The target is an adenine phosphoribosyltransferase from a Chloroflexota bacterium: MIMDIKSYIRYVDNYPSSGILFRDITPLIYSPKVFKYIIDKLCDHINPSEIDVICSIDSRGFIFGAPVSYKLSIPFVLLRKKGKLPPDVYSSNYQLEYGSSTLELSRNLVSINSNVALIDDLLATGGSALAANDLISKSGSLVKNFLFVIELLELNGRKKLPKNSNVFTVVED

The starting design is a 78-residue minibinder: NEVEKILKLIFIGSAILKVMGDYGEEMADYYLKRAVAALRKLDPKRLEEAKAMVRKAYEEGELPPEFKELMEKIEAIN

Backbone model:
């Protein structure tokens, strides 16, 4: 079954500033048929016999990772912004043009040598996805699958991800 | 003109962060990286003009305090 996911994205001109095209994904999660389709597509690209853990990035990734974890009965792990998880944590910094950001992962949650599927809502520059990959590597495990709902092709984030990894996006925009 | 286009990119990055916060950080990064790349390509006269305008905007509070490291990076372009 093929669904035109792009038709459900609400495009808002000149928001938040002149010259910007904002992509409002609210209709993707509001419509039960669309949301189910997205979750089913993500699940189709995860082999439950090969993936031990699903992880998602704070906080919009949780919207999509949690239903996939539920449907496939695979453990779910939160990667959170600095200071939101109780100690002890692994940390990974990623650089932005104007500063830096930090993601954290609880220690002793992901077993060593686990295969991980990373799920997030958006693949933009790839910066946060790489930071998530670094966190999983620090825990002694491997991100085998990178999955996103929307890929912003212009930002070339896919090129930053490990070359041997499997990358799936539901919608290319 | 080219200097005006660069300043627009910087203000777009600022507006994204102001409105969207953490959700917008990769989008803002994209626009700010483009602005810095464009600054590196300017001739020396236009580069100094652009630096002066950005510096003034930051000092007058039109750009956020979070841009301190960005301002230092821009000032270092030769």

The binder meets the enzyme mainly through its first two helices. Helix 1 lies against the target's Y15, P16, I20 and F22. Helix 2 runs past target R60, K81 and the segment from Y94 to S101, and reaches the region of T125 and L155. The binder's helix 4 and a nearby loop approach target E97 and Y98.

All structures and changes in binding here come from computation, not experiment. Each trial mutates the current lead and is compared with it.

## Trial 1: M20F

M20, on the binder's helix 1, rests against target F22. What happens when it becomes phenylalanine? Computed binding goes up, and M20F is carried forward. The ring keeps F22 and also reaches target Y15 and P16, while binder M27 picks up target L155. A flat, nonpolar side chain probably fills this cluster of rings better than methionine does.

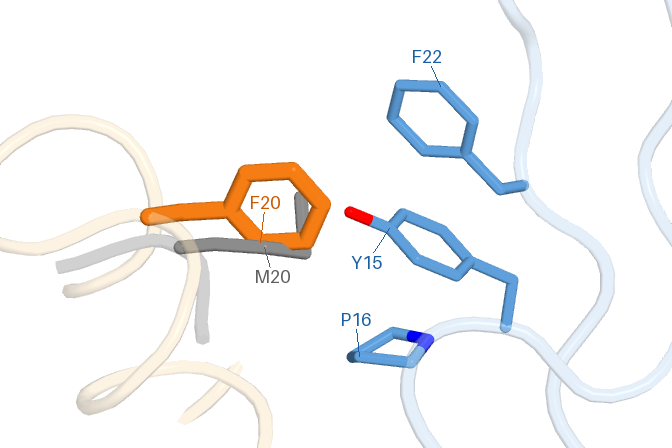
M20F beside target Y15, P16 and F22, with the old side chain gray, the new one orange and target residues blue. In every panel, a dashed line is a polar contact in that particular model; a bond that most other predictions lack is treated as absent in the text.

## Trial 2: F20Y and D29E

F20 now sits among those rings, while D29 on helix 2 touches target L96 and hydrogen-bonds to the backbone of E97. How do F20Y and D29E fare together? The modelled interface deteriorates sharply. The tyrosine retains only target F22, and the glutamate keeps the backbone bond while leaning on the similarly charged E97. An awkward hydroxyl or crowded negative charges could be responsible.

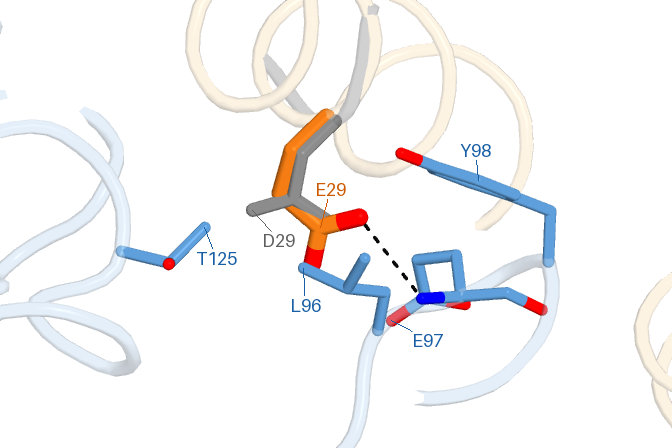
D29E with target L96, E97, Y98 and T125, the old binder overlaid on the new pose.

## Trial 3: D22E and F67Y

Binder D22 lies against target K81, and F67, in a binder loop, meets target Y98. What do D22E and F67Y do? They are predicted to diminish binding. The longer acid trades K81 for a salt bridge with target K84, and the tyrosine stays on Y98. Binder E25 and E26 lose contacts, which may outweigh the new bridge.

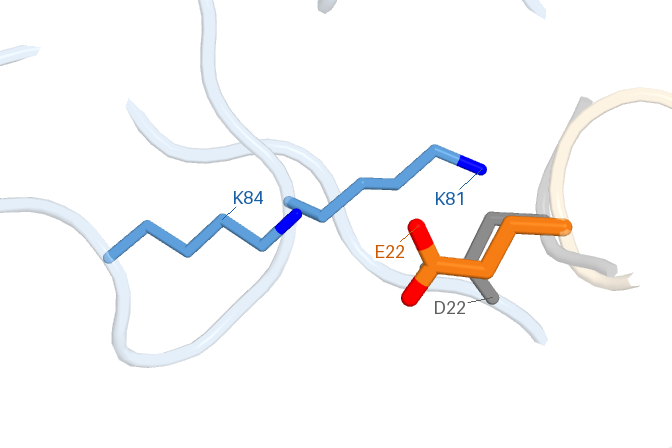
D22E with target K81 and K84.

## Trial 4: V19M

V19 on helix 1 touches target Y15 and P16. Does V19M suit this spot? It is predicted to be deleterious. Methionine keeps P16 but misses Y15, and binder E26 loses its hydrogen bond to the target's T125 backbone. Compact valine may simply fit better than a long, flexible chain.

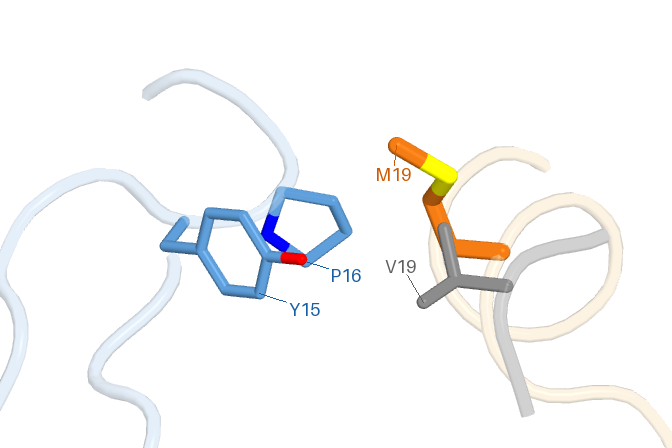
V19M with target Y15 and P16.

## Trial 5: E69K and L70F

On helix 4, E69 only grazes target Y98 and G99, while L70 nestles against E97 and Y98. What comes of E69K with L70F? Computed binding goes down. The lysine reaches target G99 and the ring keeps leucine's partners, but binder V36 and K73 lose contacts with E97. The added bulk may disturb this corner, though the charge reversal could also matter.

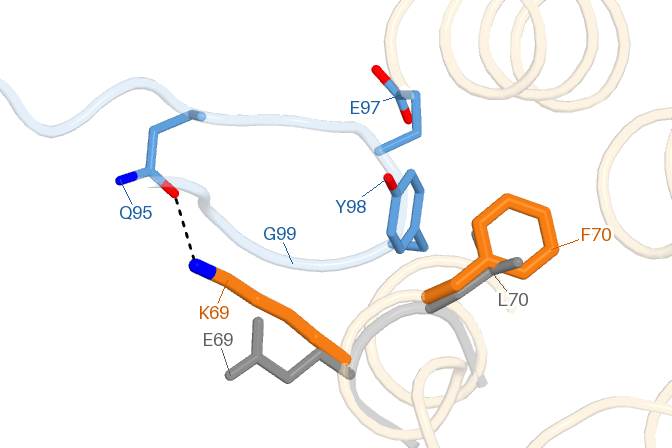
L70F and E69K with target Q95, E97, Y98 and G99.

## Trial 6: K33L

K33 on helix 2 lies alongside target E97. Can leucine take its place? K33L is predicted to be severely damaging. Leucine still touches E97, but binder E25, E26 and V36 each give up contact with the target. Although the lysine forms no modelled salt bridge, its charge may ease the repulsion between target E97 and binder D29.

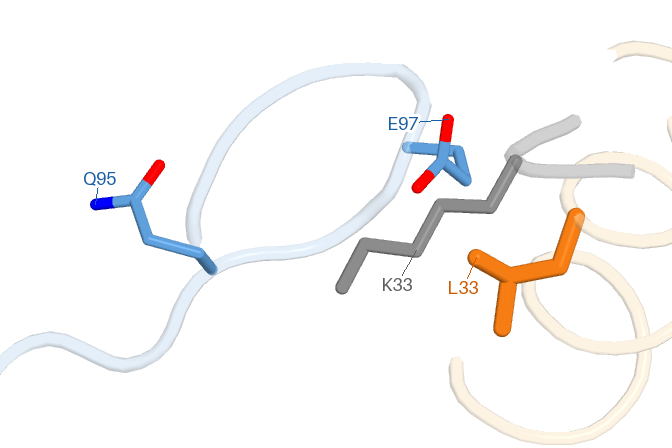
K33L with target Q95 and E97.

## Trial 7: Y23D and K41E

Y23 on helix 2 hydrogen-bonds to target R60 and D121, whereas K41 has no lasting contact with the target. What if Y23D and K41E put acids at both positions? The pair is predicted to be advantageous and joins the current lead. The aspartate forms a salt bridge with R60, and E41 stays clear of the interface. The charge pairing is the likelier explanation, but neither mutation is tested alone.

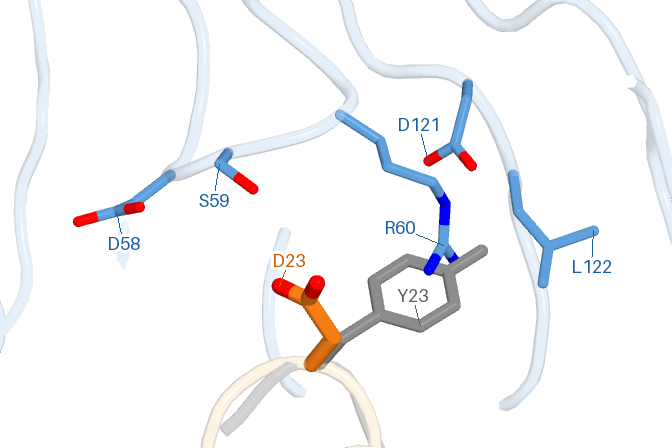
Y23D with target D58, S59, R60, D121 and L122.

## Trial 8: F20Y and E25K

Binder E25 forms a salt bridge with target K81 and hydrogen bonds with Y94 and S101, while F20 occupies the ring cluster. How does E25K perform alongside F20Y? Computed binding falls steeply. The lysine keeps the hydrogen bonds but loses the bridge, and probably sits poorly near another positive charge. The tyrosine again lets go of target Y15 and P16, so both mutations are suspects.

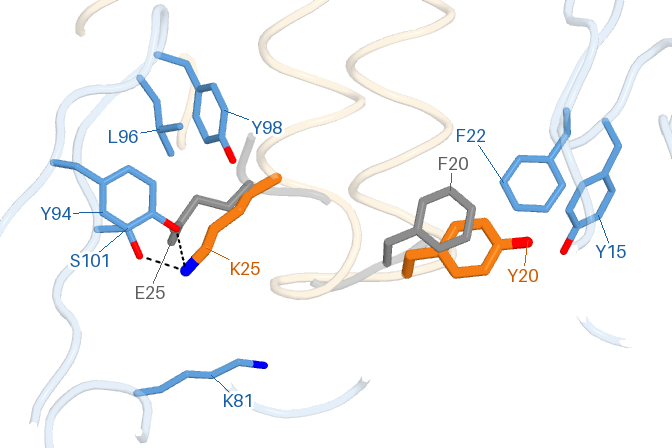
E25K and F20Y with target Y15, F22, K81, Y94, L96, Y98 and S101.

## Trial 9: K33M

Methionine resembles lysine in shape but carries no charge. Can K33M stand in for the binder's lysine beside target E97? It is predicted to diminish binding. The contact with E97 survives, while binder E26 slips away from target T125. With leucine also falling short, the inference is that charge matters here as well as shape.

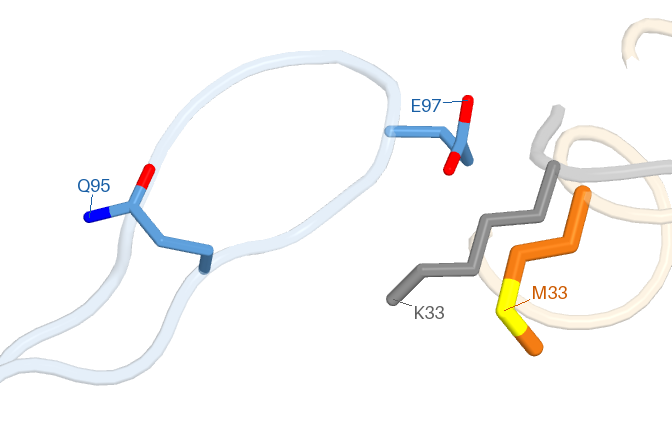
K33M with target Q95 and E97.

## Trial 10: K5E and L32P

K5 on helix 1 makes no steady target contact, and L32 on helix 2 rests on target E97 and Y98. What follows from K5E and L32P? The modelled interface deteriorates badly. E5 remains away from the target, the proline loses Y98, and contacts shift along helix 2. Proline cannot donate a backbone hydrogen bond, so it probably distorts this helix.

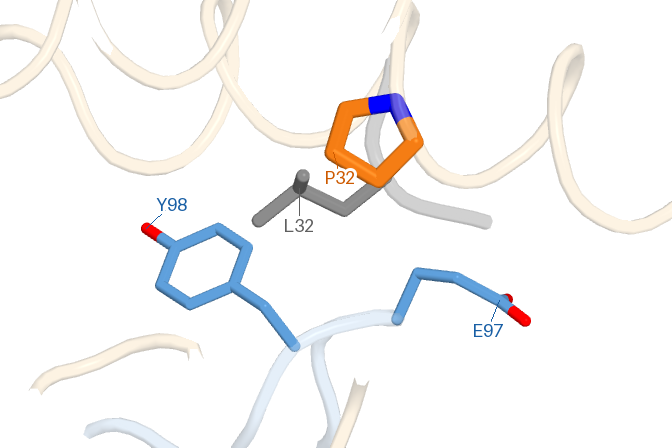
L32P with target E97 and Y98.

## Trial 11: I12Q and M53N

I12 on helix 1 leans on target I20, while M53 on helix 3 is outside the interface. How do I12Q and M53N change things? They are predicted to boost binding, and both are kept. Glutamine holds on to I20 and adds a hydrogen bond to the target's S18 backbone, while binder A15 and Y31 gain contacts with the same loop. A polar tip plausibly suits this exposed backbone, though N53, still out of contact, may contribute indirectly.

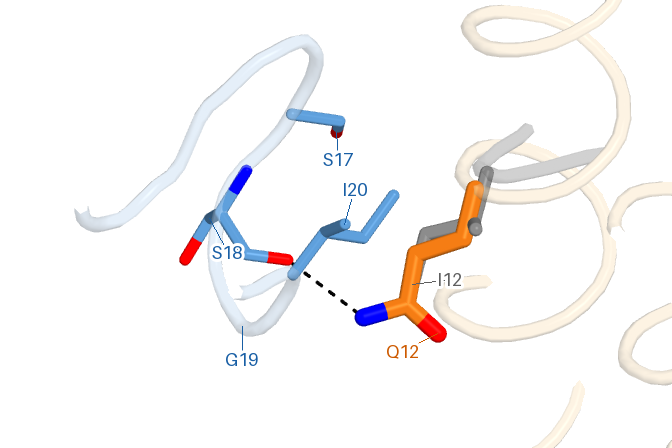
I12Q with target S17, S18, G19 and I20.

## Trial 12: K8I and Y30K

Binder K8 touches target S18, and Y30 on helix 2 covers target T125 and L155. What is the effect of K8I with Y30K? The combination is predicted to be deleterious. Isoleucine loses S18, and the new lysine keeps L155 but exchanges T125 for a salt bridge with target E154. That bridge apparently cannot make up for the lost packing.

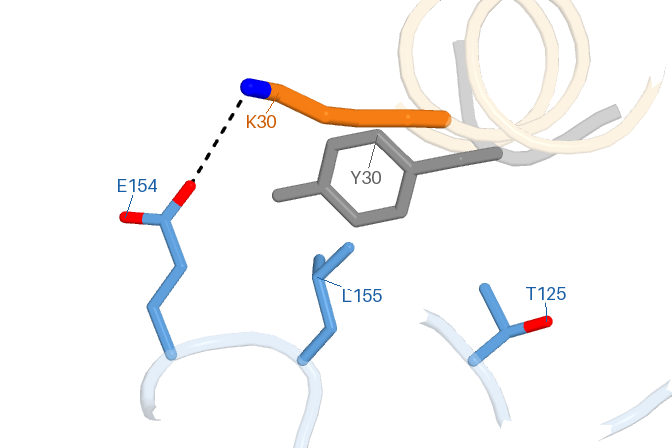
Y30K with target T125, E154 and L155.

## Trial 13: K8R and N53D

K8 reaches target S18 at the edge of the site, and binder N53 has no stable partner on the target. Do K8R and N53D make a difference? They are predicted to be neutral, and the current lead stays as it is. Arginine only brushes S18 and the aspartate remains out of contact, suggesting some latitude at these positions.

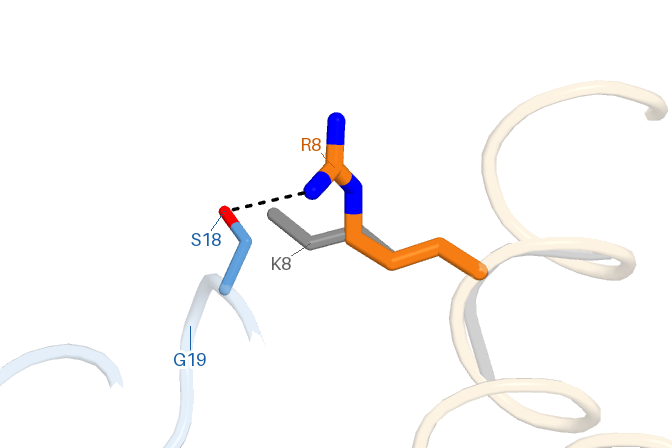
K8R with target S18 and G19.

## Trial 14: Q12V and E25Y

Binder Q12 bonds to the target's S18 backbone, and E25 engages target K81, Y94 and S101. How does the interface respond to Q12V and E25Y? Computed binding drops sharply. Valine keeps only target I20, and tyrosine lies against L96 and S101 without the salt bridge or hydrogen bonds. Packing seems a poor substitute for polar interactions at one or both positions.

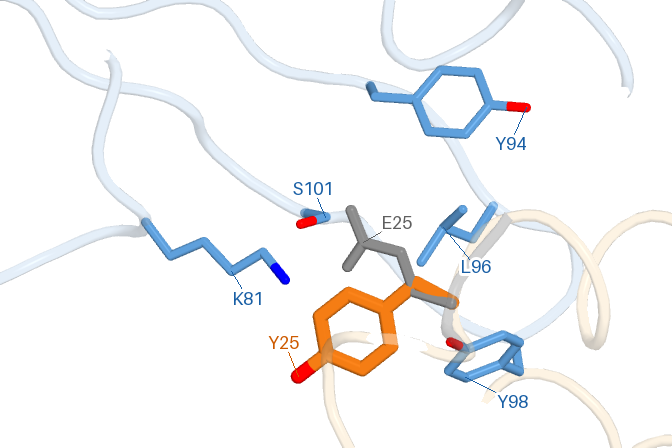
E25Y with target K81, Y94, L96, Y98 and S101.

## Trial 15: E26S and K33H

Binder E26 hydrogen-bonds to the backbone of target T125, G126 and S128 and to the T125 and S128 hydroxyls, while K33 flanks target E97. What do E26S and K33H bring? They are predicted to be damaging. Histidine gains a hydrogen bond to E97, but serine loses the whole network and scarcely reaches target A124. Such a cradle of donors suits a carboxylate, so emptying it is a likely cost, as is losing the lysine's charge.

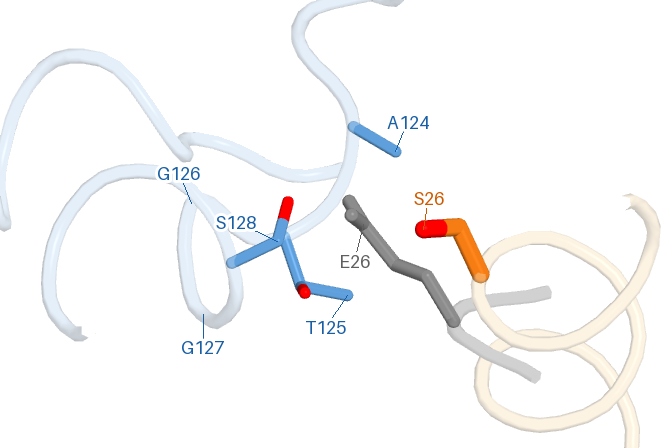
E26S with target A124, T125, G126, G127 and S128.

## Trial 16: Q12L and E25L

Besides their polar interactions, binder Q12 touches target I20 and E25 touches target L96. Can Q12L and E25L build on those nonpolar neighbors? The pair is predicted to diminish binding greatly. L12 keeps I20 and L25 meets target L96 and Y98, but the bonds to S18, K81, Y94 and S101 disappear. Again, the polar ends of the original side chains appear to matter.

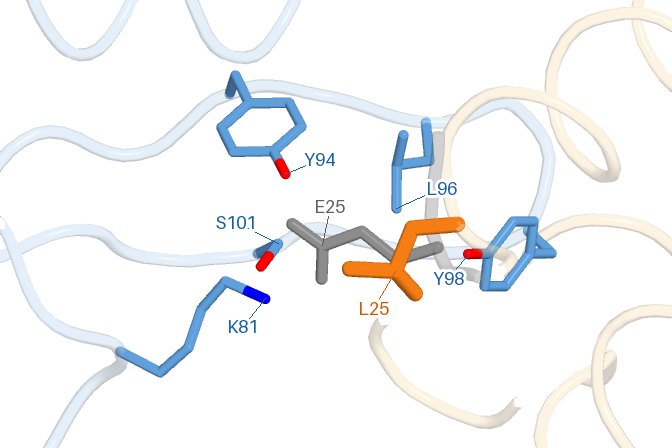
E25L with target K81, Y94, L96, Y98 and S101.

## Trial 17: L70A

L70 on helix 4 sits against target E97 and Y98. What happens when L70A trims it back? Computed binding goes down by a wide margin. Alanine reaches only Y98, binder F67 loses that same residue, and binder K73 loses its bond to the E97 backbone. Leucine's bulk probably supports this entire patch.

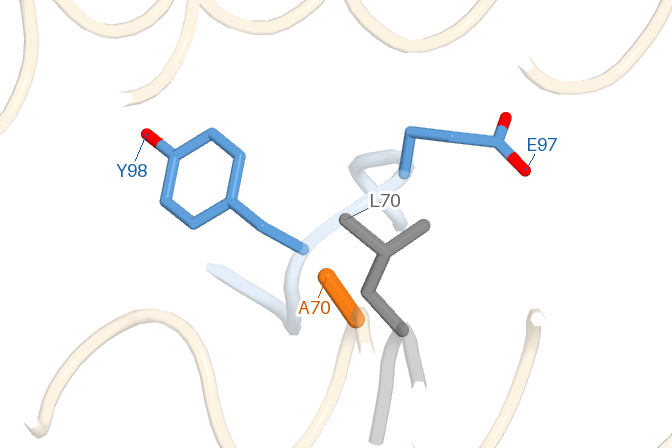
L70A with target E97 and Y98.

## Trial 18: Y30M and L70I

Binder Y30 lies over target T125 and L155, and L70 against target E97 and Y98. Are Y30M and L70I interchangeable with them? The modelled interface deteriorates. Both replacements keep the same partners, so their own contacts do not explain the result. Binder E25 does lose target Y94, hinting at a subtle change in fit.

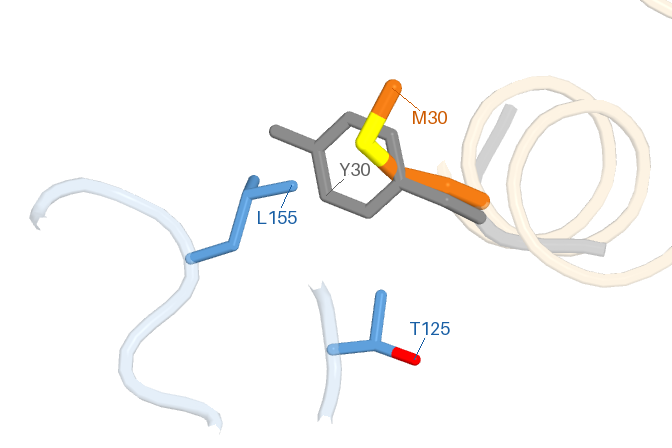
Y30M with target T125 and L155.

## The resulting design

The best design comes from trial 11 and carries I12Q, M20F, Y23D, K41E and M53N. Its modelled interface is confident, and it is predicted to bind far better than the starting design: NEVEKILKLIFQGSAILKVFGDDGEEMADYYLKRAVAALRELDPKRLEEAKANVRKAYEEGELPPEFKELMEKIEAIN

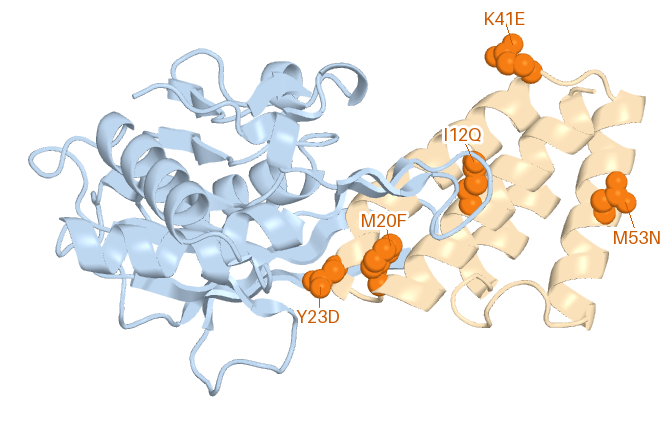
The final complex, with the target pale blue, the binder pale orange and side chains that differ from the start as orange spheres.

## What this target wants

On the binder's helix 1, the predictions favor phenylalanine at 20 against target Y15, P16 and F22, the only gain traced to a single mutation. They also favor compact valine at 19 and, less certainly, glutamine at 12 to bond with the target's S18 backbone.

On helix 2, they favor glutamate at 25 for target K81, Y94 and S101, and glutamate at 26 for the T125 to S128 cradle, although both were changed only in paired mutations. Aspartate at 23 looks helpful near target R60, but its salt bridge does not persist in the final model. Tyrosine at 30 appears to suit target T125 and L155. Around target E97 and Y98, the preference is for lysine at binder position 33 and leucine at 32 and 70.

The predictions argue against nonpolar replacements at 33 and alanine at 70. From the paired mutations, they also caution against tyrosine at 20, losing the acid at 25 or 26, and proline within helix 2. A new salt bridge at the edge of the site is no guarantee of better computed binding when established contacts are lost along the way.